A phenylalanine sits on a loop in a site otherwise crowded with arginines. The site belongs to a YwqK family antitoxin from a Planctomycetota bacterium, the target of a 72-residue minibinder that meets it with two helices.

Target sequence: MIGPAKAPPTSRRVLAVMLGLGCLIACDPPRTSQHEQGVRRYQGEGAPGAEEGLWTTWYFDGQMRTRGHYSGGLKVGAWETWYRNGQRESEGERVPVPGTRVSLREGTWTYWHEGSGRKKSEGRFEAGRREGPWLFWKNDGSVDEQRTGNYLNSELTDTDG

Starting binder: MKLKIDFNKDLSKKELLKQIEKLFDYIYDPLKKLIEYAYDSGVDQEFLIFLEALKNKFESLDREFHRERFDK

Predicted structure:
């Protein structure tokens, strides 16, 4: 009758330790860094050039700046950035370029305006080049007709402009 | 954010290190903005690779500076 079920995932109540609520992100910058950084903070594993897993960086004042994953020192998967005021700046994937030590933007990328927080642009990159439909918005939320359209190799196609 | 150094004043080691930390911000923000312009302007992929490599090296140096400072 009774399944001697393994401890449910809810027994993983170590989130408070991992989140470090208020001390690393929401509170005053720590007087002593868990990452042994002065006024600039980062958190992640791996030496320079060999970074692995989730990495987070912060602006001088403790606002989150970037967050994403590394594999073998290369940025991979989803990456997010923020403005100094804490608003989201960009979000999208990065893919390593074979034969190099860098990653470029790939797939759907979304950008937001600083201040208003409204979307600024959204579309697809292929190896760092805009491809296909791209939408751009002005800070007031209206479509930026001069930049919105279909892109080929980062060039807006078939415009009168 | 501007880099401010008073060349008419002797800087202690502590003050100099603080100025070097500010130097990273002073350089990093324009570099990041330049890279965004490069993506917007449709420069070729080889130039994007160069710029991303440059940014990666700068980020690595910034992290190494902080690590060494606190390992002592």
């Amino acid at each position: 009758m009774i399944g001697p079920a393994k401890a449910p995932p809810t027994s993983r109540r170590v989130l408070a330790v991992m989140l470090g609520l208020g001390c690393l992100i929401a509170c005053d910058p720590p007087r002593t860094s868990q990452h042994e950084q002065g006024v600039r903070r980062y958190q992640g594993e791996g030496a320079p050039g060999a970074e692995e897993g989730l990495w987070t960086t912060w602006y001088f004042d403790g606002q989150m700046r970037t967050r994403g994953h590394y594999s073998g020192g290369l940025k991979v998967g989803a990456w997010e950035t923020w403005y100094r005021n804490g608003q989201r700046e960009s979000e999208g994937e990065r893919v390593p370029v074979p034969g190099t030590r860098v990653s470029l933007r790939e797939g759907t990328w979304t950008y937001w305006h600083e201040g208003s927080g409204r979307k600024k642009s959204e579309g697809r990159f292929e190896a760092g080049r805009r491809e296909g439909p791209w939408l751009f918005w002005k800070n007031d939320g209206s479509v930026d007709e001069q930049r919105t359209g279909n892109y080929l190799n980062s060039e807006l196609t078939d415009t009168d402009g | 954010m501007k880099l401010k150094i008073d060349f008419n004043k002797d800087l202690s080691k502590k003050e100099l290190l603080k100025q070097i930390e500010k130097l990273f911000d002073y350089i990093y923000d324009p570099l990041k903005k330049l890279i965004e312009y490069a993506y917007d302007s449709g420069v070729d992929q080889e130039f994007l690779i160069f710029l991303e490599a440059l940014k990666n090296k700068f980020e690595s140096l910034d992290r190494e500076f902080h690590r060494e400072r606190f390992d002592k």

Every structure and effect here comes from computational prediction, with nothing measured. Each candidate modifies the baseline, the best design so far. Target residues are labelled as such; all others are the binder's.

## Position 36

How does E36→D affect predicted binding?

Result: It improves, and D36 joins the baseline. This helix 1 acid keeps its salt bridge to target R105 despite now lying near the like-charged target E89, and I49 gains packing against target L104. The shorter side chain may let the binder settle more snugly.

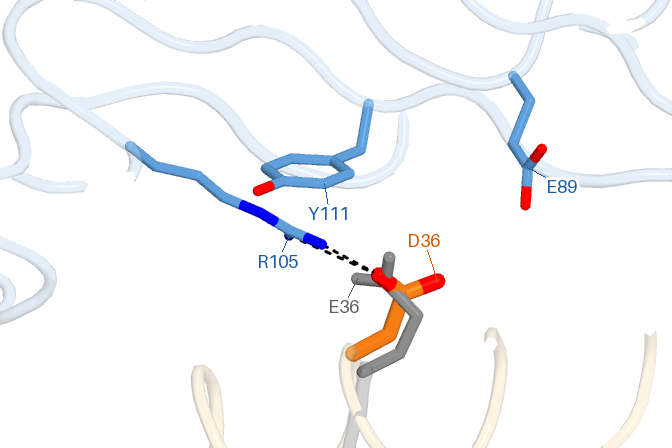
E36→D with target E89, R105 and Y111, showing the old side chain in gray, the new in orange and target residues in blue. In every panel, a dashed line is a polar contact in that particular model; some don't hold up in repeat predictions, and the text doesn't count them.

## Positions 36, 41 and 56

Does D36→R/S41→W/N56→Y weaken or strengthen modelled binding?

Result: It weakens it. R36 trades target R105 for a bridge to target E89 and sits near the positive target K120. Y56 adds hydrogen bonds to target G49 and E51, while position 41 stays unengaged. The charge reversal is a plausible cause, but is not isolated.

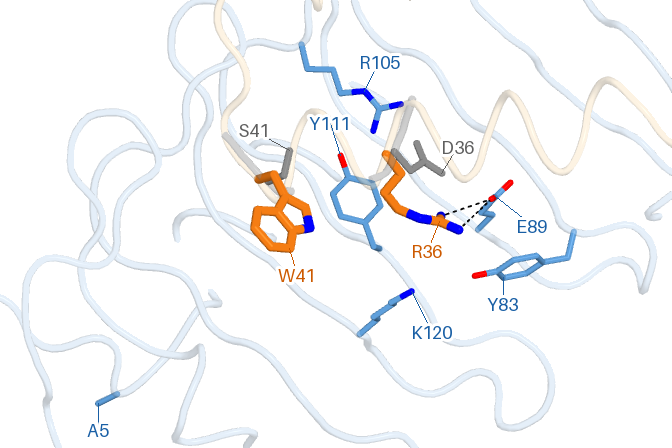
D36→R/S41→W with target E89, R105, Y111 and K120.

## Positions 25, 41 and 63

Would D25→E/S41→F/R63→M tighten or loosen the predicted grip?

Result: Neither, likely. On helix 1, E25 keeps target F60 and R84 but drops the bridges to target R41 and R65. On helix 2, M63 still rests against target Y42 and W55, without arginine's bridge to target E51. F41 finds no partner.

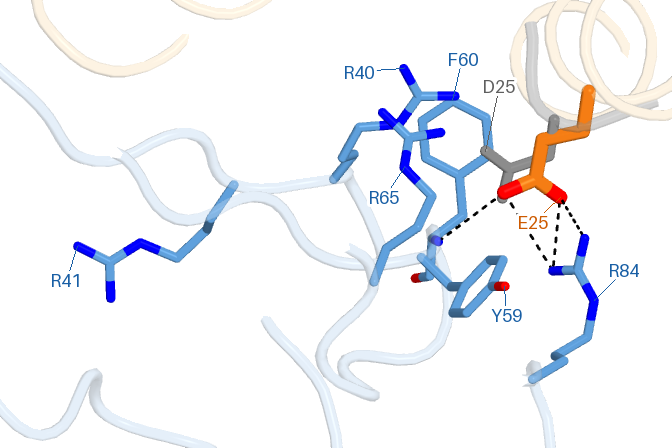
D25→E with target R41, F60, R65 and R84.

## Position 53

What is the likely effect of A53→L?

Result: No real change in predicted binding. Leucine on helix 2 presses against target V102, which alanine only grazes, but I49 loses target V97. One hydrophobic contact may simply replace another.

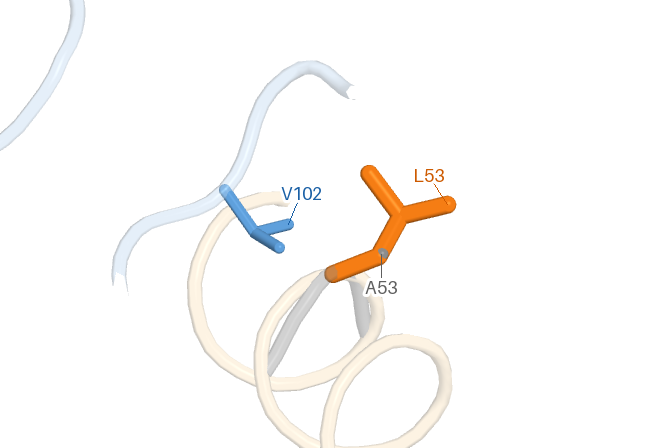
A53→L with target V102.

## Positions 25, 66 and 70

Is D25→S/H66→Q/F70→Y a stronger binder, a weaker one, or no different?

Result: No different, as modelled. Serine gives up all of D25's steady contacts, including bridges to target R41, R65 and R84. Late in helix 2, Q66 and Y70 hydrogen-bond to the backbone of target R41 and G38, respectively. Gains there may offset the loss.

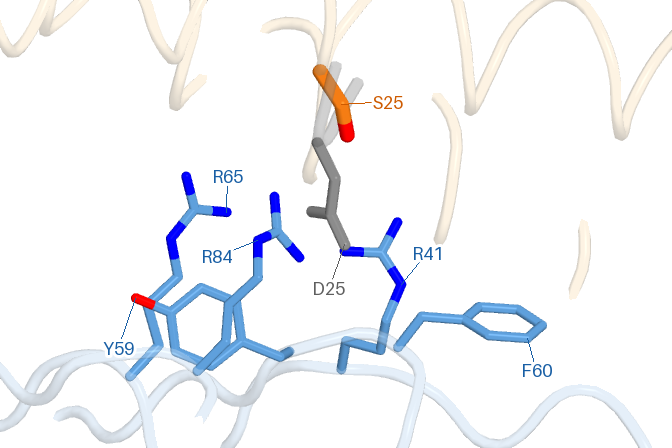
D25→S with target R41, F60, R65 and R84.

## Position 47

Would F47→H be expected to raise or lower binding?

Result: Neither, most likely. Neither ring at this helix 2 position makes steady contact with the target, which may explain the tolerance.

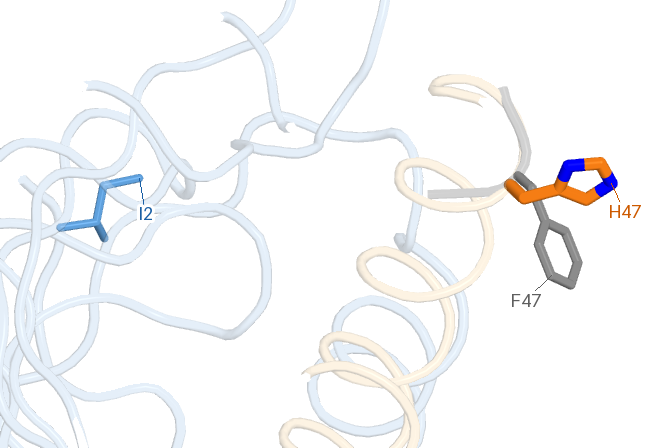
F47→H with target I2.

## Positions 48, 52 and 66

How does L48→M/E52→M/H66→D affect predicted binding?

Result: It is impaired. Along helix 2, position 48 moves from target G128 to target L104. M52 keeps target V102 but cannot replace glutamate's salt bridge to target R94. D66 hydrogen-bonds to the backbone of target R41 and Y42. The lost bridge may matter, though any of the three substitutions could contribute.

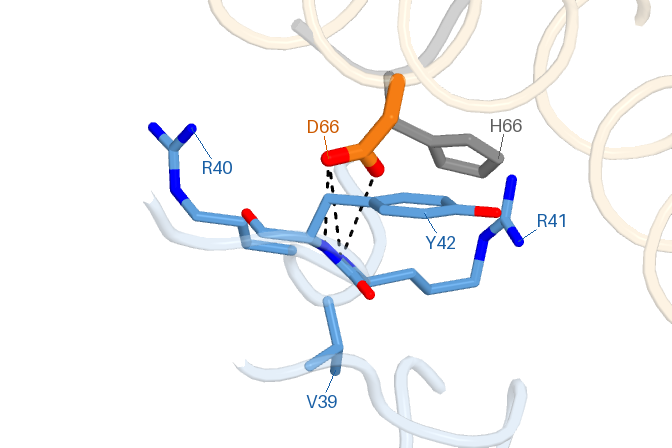
H66→D with target V39, R40, R41 and Y42.

## Position 39

Does Y39→F weaken or strengthen computed binding?

Result: It weakens it. The helix 1 tyrosine lies against target R105, F125 and G128. Phenylalanine keeps only the last of these, contacting target L104 and S154 instead. Salt bridges from D36 to target R105 and from D40 to target R147 also disappear. The hydroxyl may hold the ring in a position that suits the neighbouring acids.

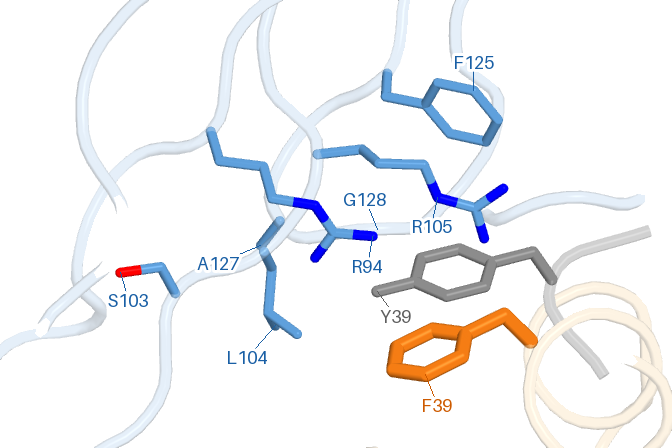
Y39→F with target L104, R105, F125 and G128.

## Position 37

Would Y37→D tighten or loosen the predicted grip?

Result: Probably neither. Replacing a ring with an acid is a big chemical change, but this helix 1 position has no lasting target contact either way.

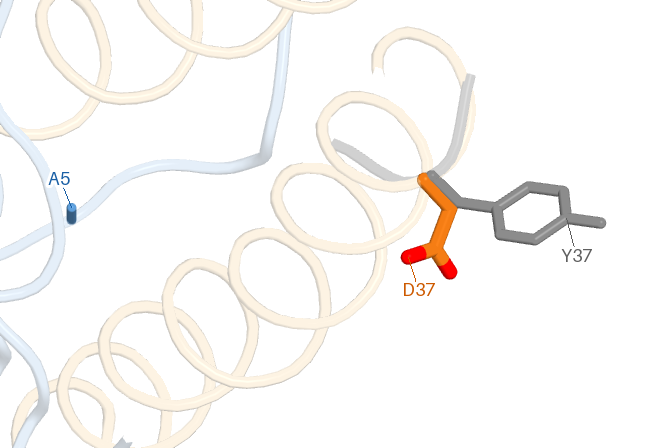
Y37→D with target A5.

## Positions 18, 64 and 66

What is the likely effect of K18→F/E64→K/H66→Y?

Result: A predicted gain in binding, and all three join the baseline. On helix 1, F18 keeps lysine's contact with target F60 and adds target E36. Where histidine engages only target R41, Y66 spreads across target R40, R41 and Y42 and hydrogen-bonds to the backbone of target V39. K64 has no steady partner.

Broader aromatic packing plausibly outweighs D25's lost bridges to target R41 and R65, though no single substitution can take the credit.

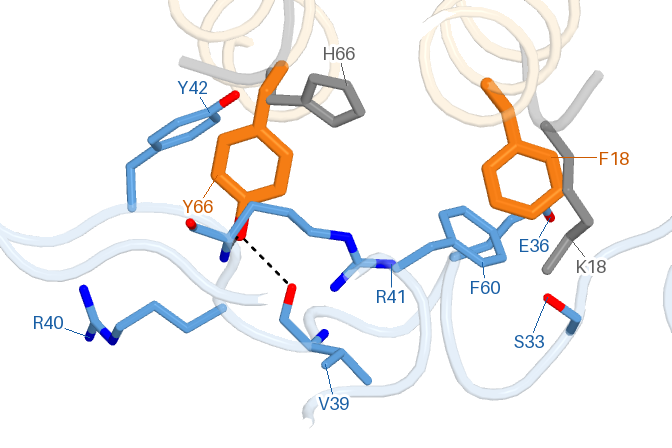
K18→F/H66→Y with target E36, V39, R40, R41, Y42 and F60.

## Position 53 again

Is A53→S a stronger binder, a weaker one, or no different?

Result: No change is predicted. Serine, like alanine, only brushes target V102, and its hydroxyl finds no target partner.

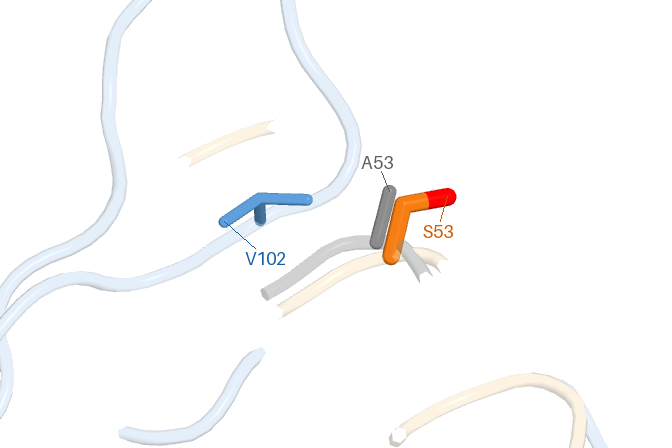
A53→S with target V102.

## Position 45

Would Q45→V be expected to raise or lower binding?

Result: It would likely stay level. Early in helix 2, glutamine touches target L104 and hydrogen-bonds to the backbone of target A127. Valine leans on target R129 instead, apparently an even trade.

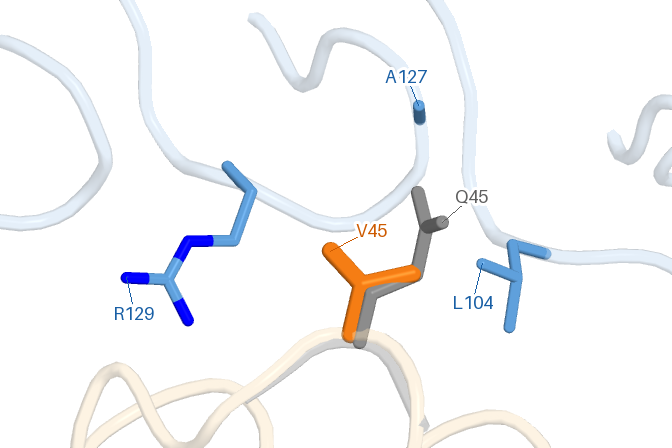
Q45→V with target L104, A127 and R129.

## Positions 21, 29 and 53

How does E21→Q/D29→L/A53→Y affect predicted binding?

Result: It suffers. Q21 still touches target R41 but loses the salt bridge, and L29 leaves target R84 for target Y59. D25 also lets go of target R84, bridging to target R41 and R65 instead. Y53 merely skims target V102. Removing two helix 1 acids that face arginines is the likeliest explanation.

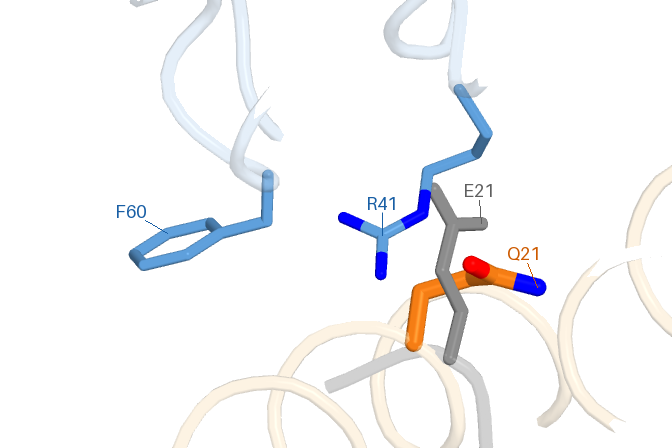
E21→Q with target R41 and F60.

## Position 8

Does N8→T weaken or strengthen modelled binding?

Result: Neither; it holds steady. This loop position makes no consistent target contact with either side chain.

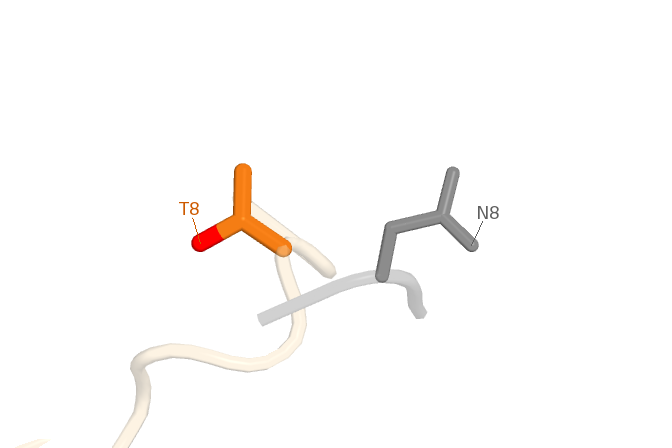
N8→T, with the old binder laid onto the new pose and no target residue close enough to draw.

## Position 29

Would D29→E tighten or loosen the predicted grip?

Result: Loosen it. The longer acid pairs with target R65 instead of target R84. Nearby, D25 loses hydrogen bonds to target F60 and R84, and Y28 comes off target Y59. Since the charge is unchanged, aspartate's shorter reach seems to matter.

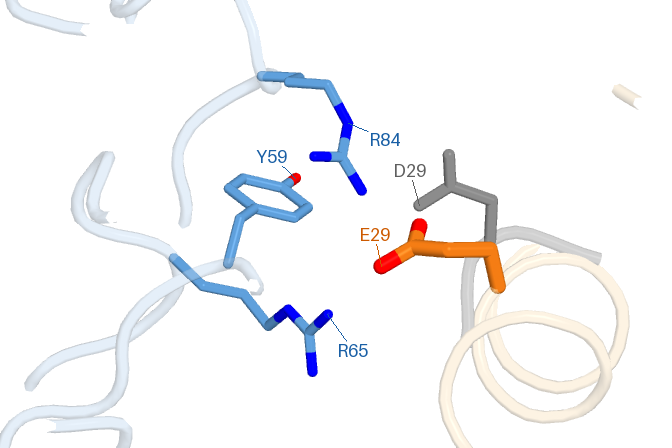
D29→E with target Y59, R65 and R84.

## Positions 19, 56 and 67

What is the likely effect of Q19→E/N56→D/R67→K?

Result: Essentially unchanged predicted binding. On helix 2, D56 turns a glancing contact with target K75 into a salt bridge, while E19 and K67 have no steady partners. The contacts do not explain why the new bridge brings no gain.

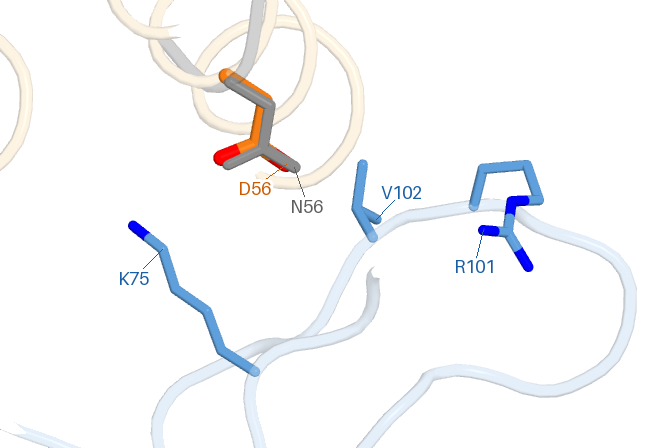
N56→D with target K75, R101 and V102.

## Positions 29, 39 and 42

Is D29→Y/Y39→V/G42→L a stronger binder, a weaker one, or no different?

Result: Far weaker, as modelled, and the binder shifts on the target. Y29 abandons target R84 for target Y83 and E114, while V39 hardly reaches target R105. In the loop between the helices, L42 loses glycine's backbone hydrogen bond to target R129. These disruptions come together, so their shares cannot be separated.

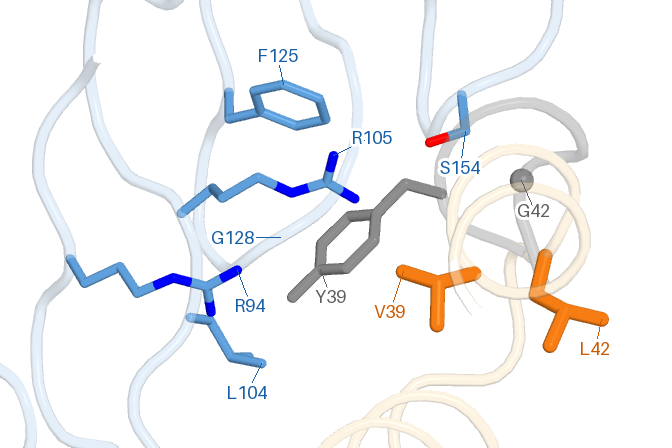
Y39→V/G42→L with target R105, F125, G128 and S154.

## Positions 18, 60 and 67

Would F18→K/S60→E/R67→K be expected to raise or lower binding?

Result: Lower it, most likely. K18 exchanges packing against target E36 and F60 for a hydrogen bond to target Q37, and E21 loses its bridge to target R41. E60 settles against target P48, which position 67 no longer grazes. R67→K is tolerated in an earlier combination, so suspicion falls on the lost ring, although S60→E may contribute.

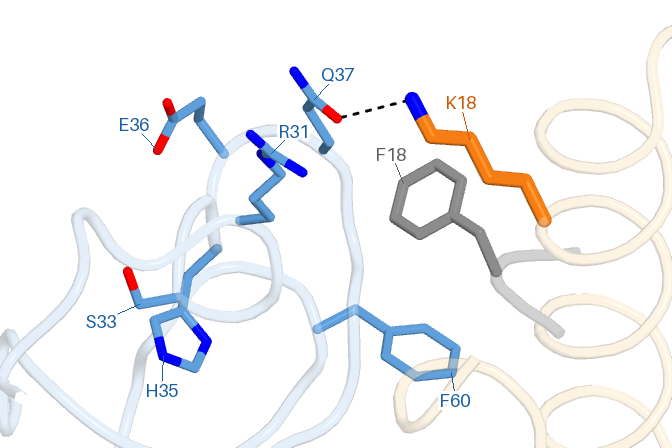
F18→K with target E36, Q37 and F60.

## What this target wants

The best design carries K18→F/E36→D/E64→K/H66→Y. It is predicted to bind far better than the start, with a confidently modelled interface.

Final binder: MKLKIDFNKDLSKKELLFQIEKLFDYIYDPLKKLIDYAYDSGVDQEFLIFLEALKNKFESLDRKFYRERFDK

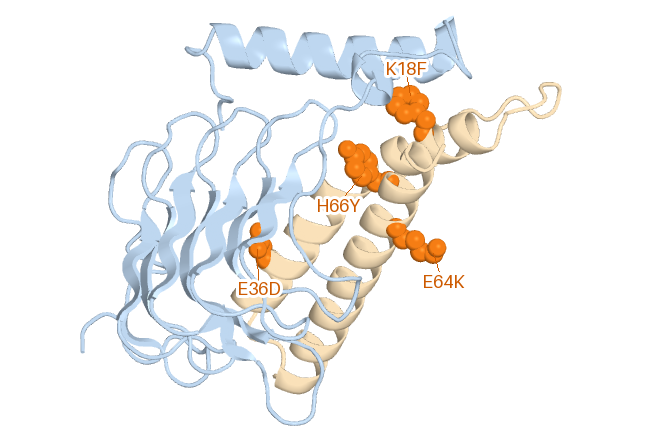
The final complex, with the target pale blue, the binder pale orange and side chains that differ from the start as orange spheres.

The predictions favor acids of suitable length facing the target's arginines: aspartate over glutamate at position 29, for target R84, and at 36, for target R105. E21 and E52, paired with target R41 and R94, also look worth keeping, though that evidence comes from combined substitutions.

They also favor tyrosine at 39 against target R105, F125 and G128. With less certainty, they favor phenylalanine at 18 beside target F60, tyrosine at 66 across target R40 to Y42, and glycine at 42 beside target R129.

Positions 8, 37, 45 and 47 tolerate the replacements tried, as does 53 with leucine or serine. The predictions argue against lengthening or removing the acids at 29 and 36, dropping the hydroxyl at 39, or assuming that every added contact helps.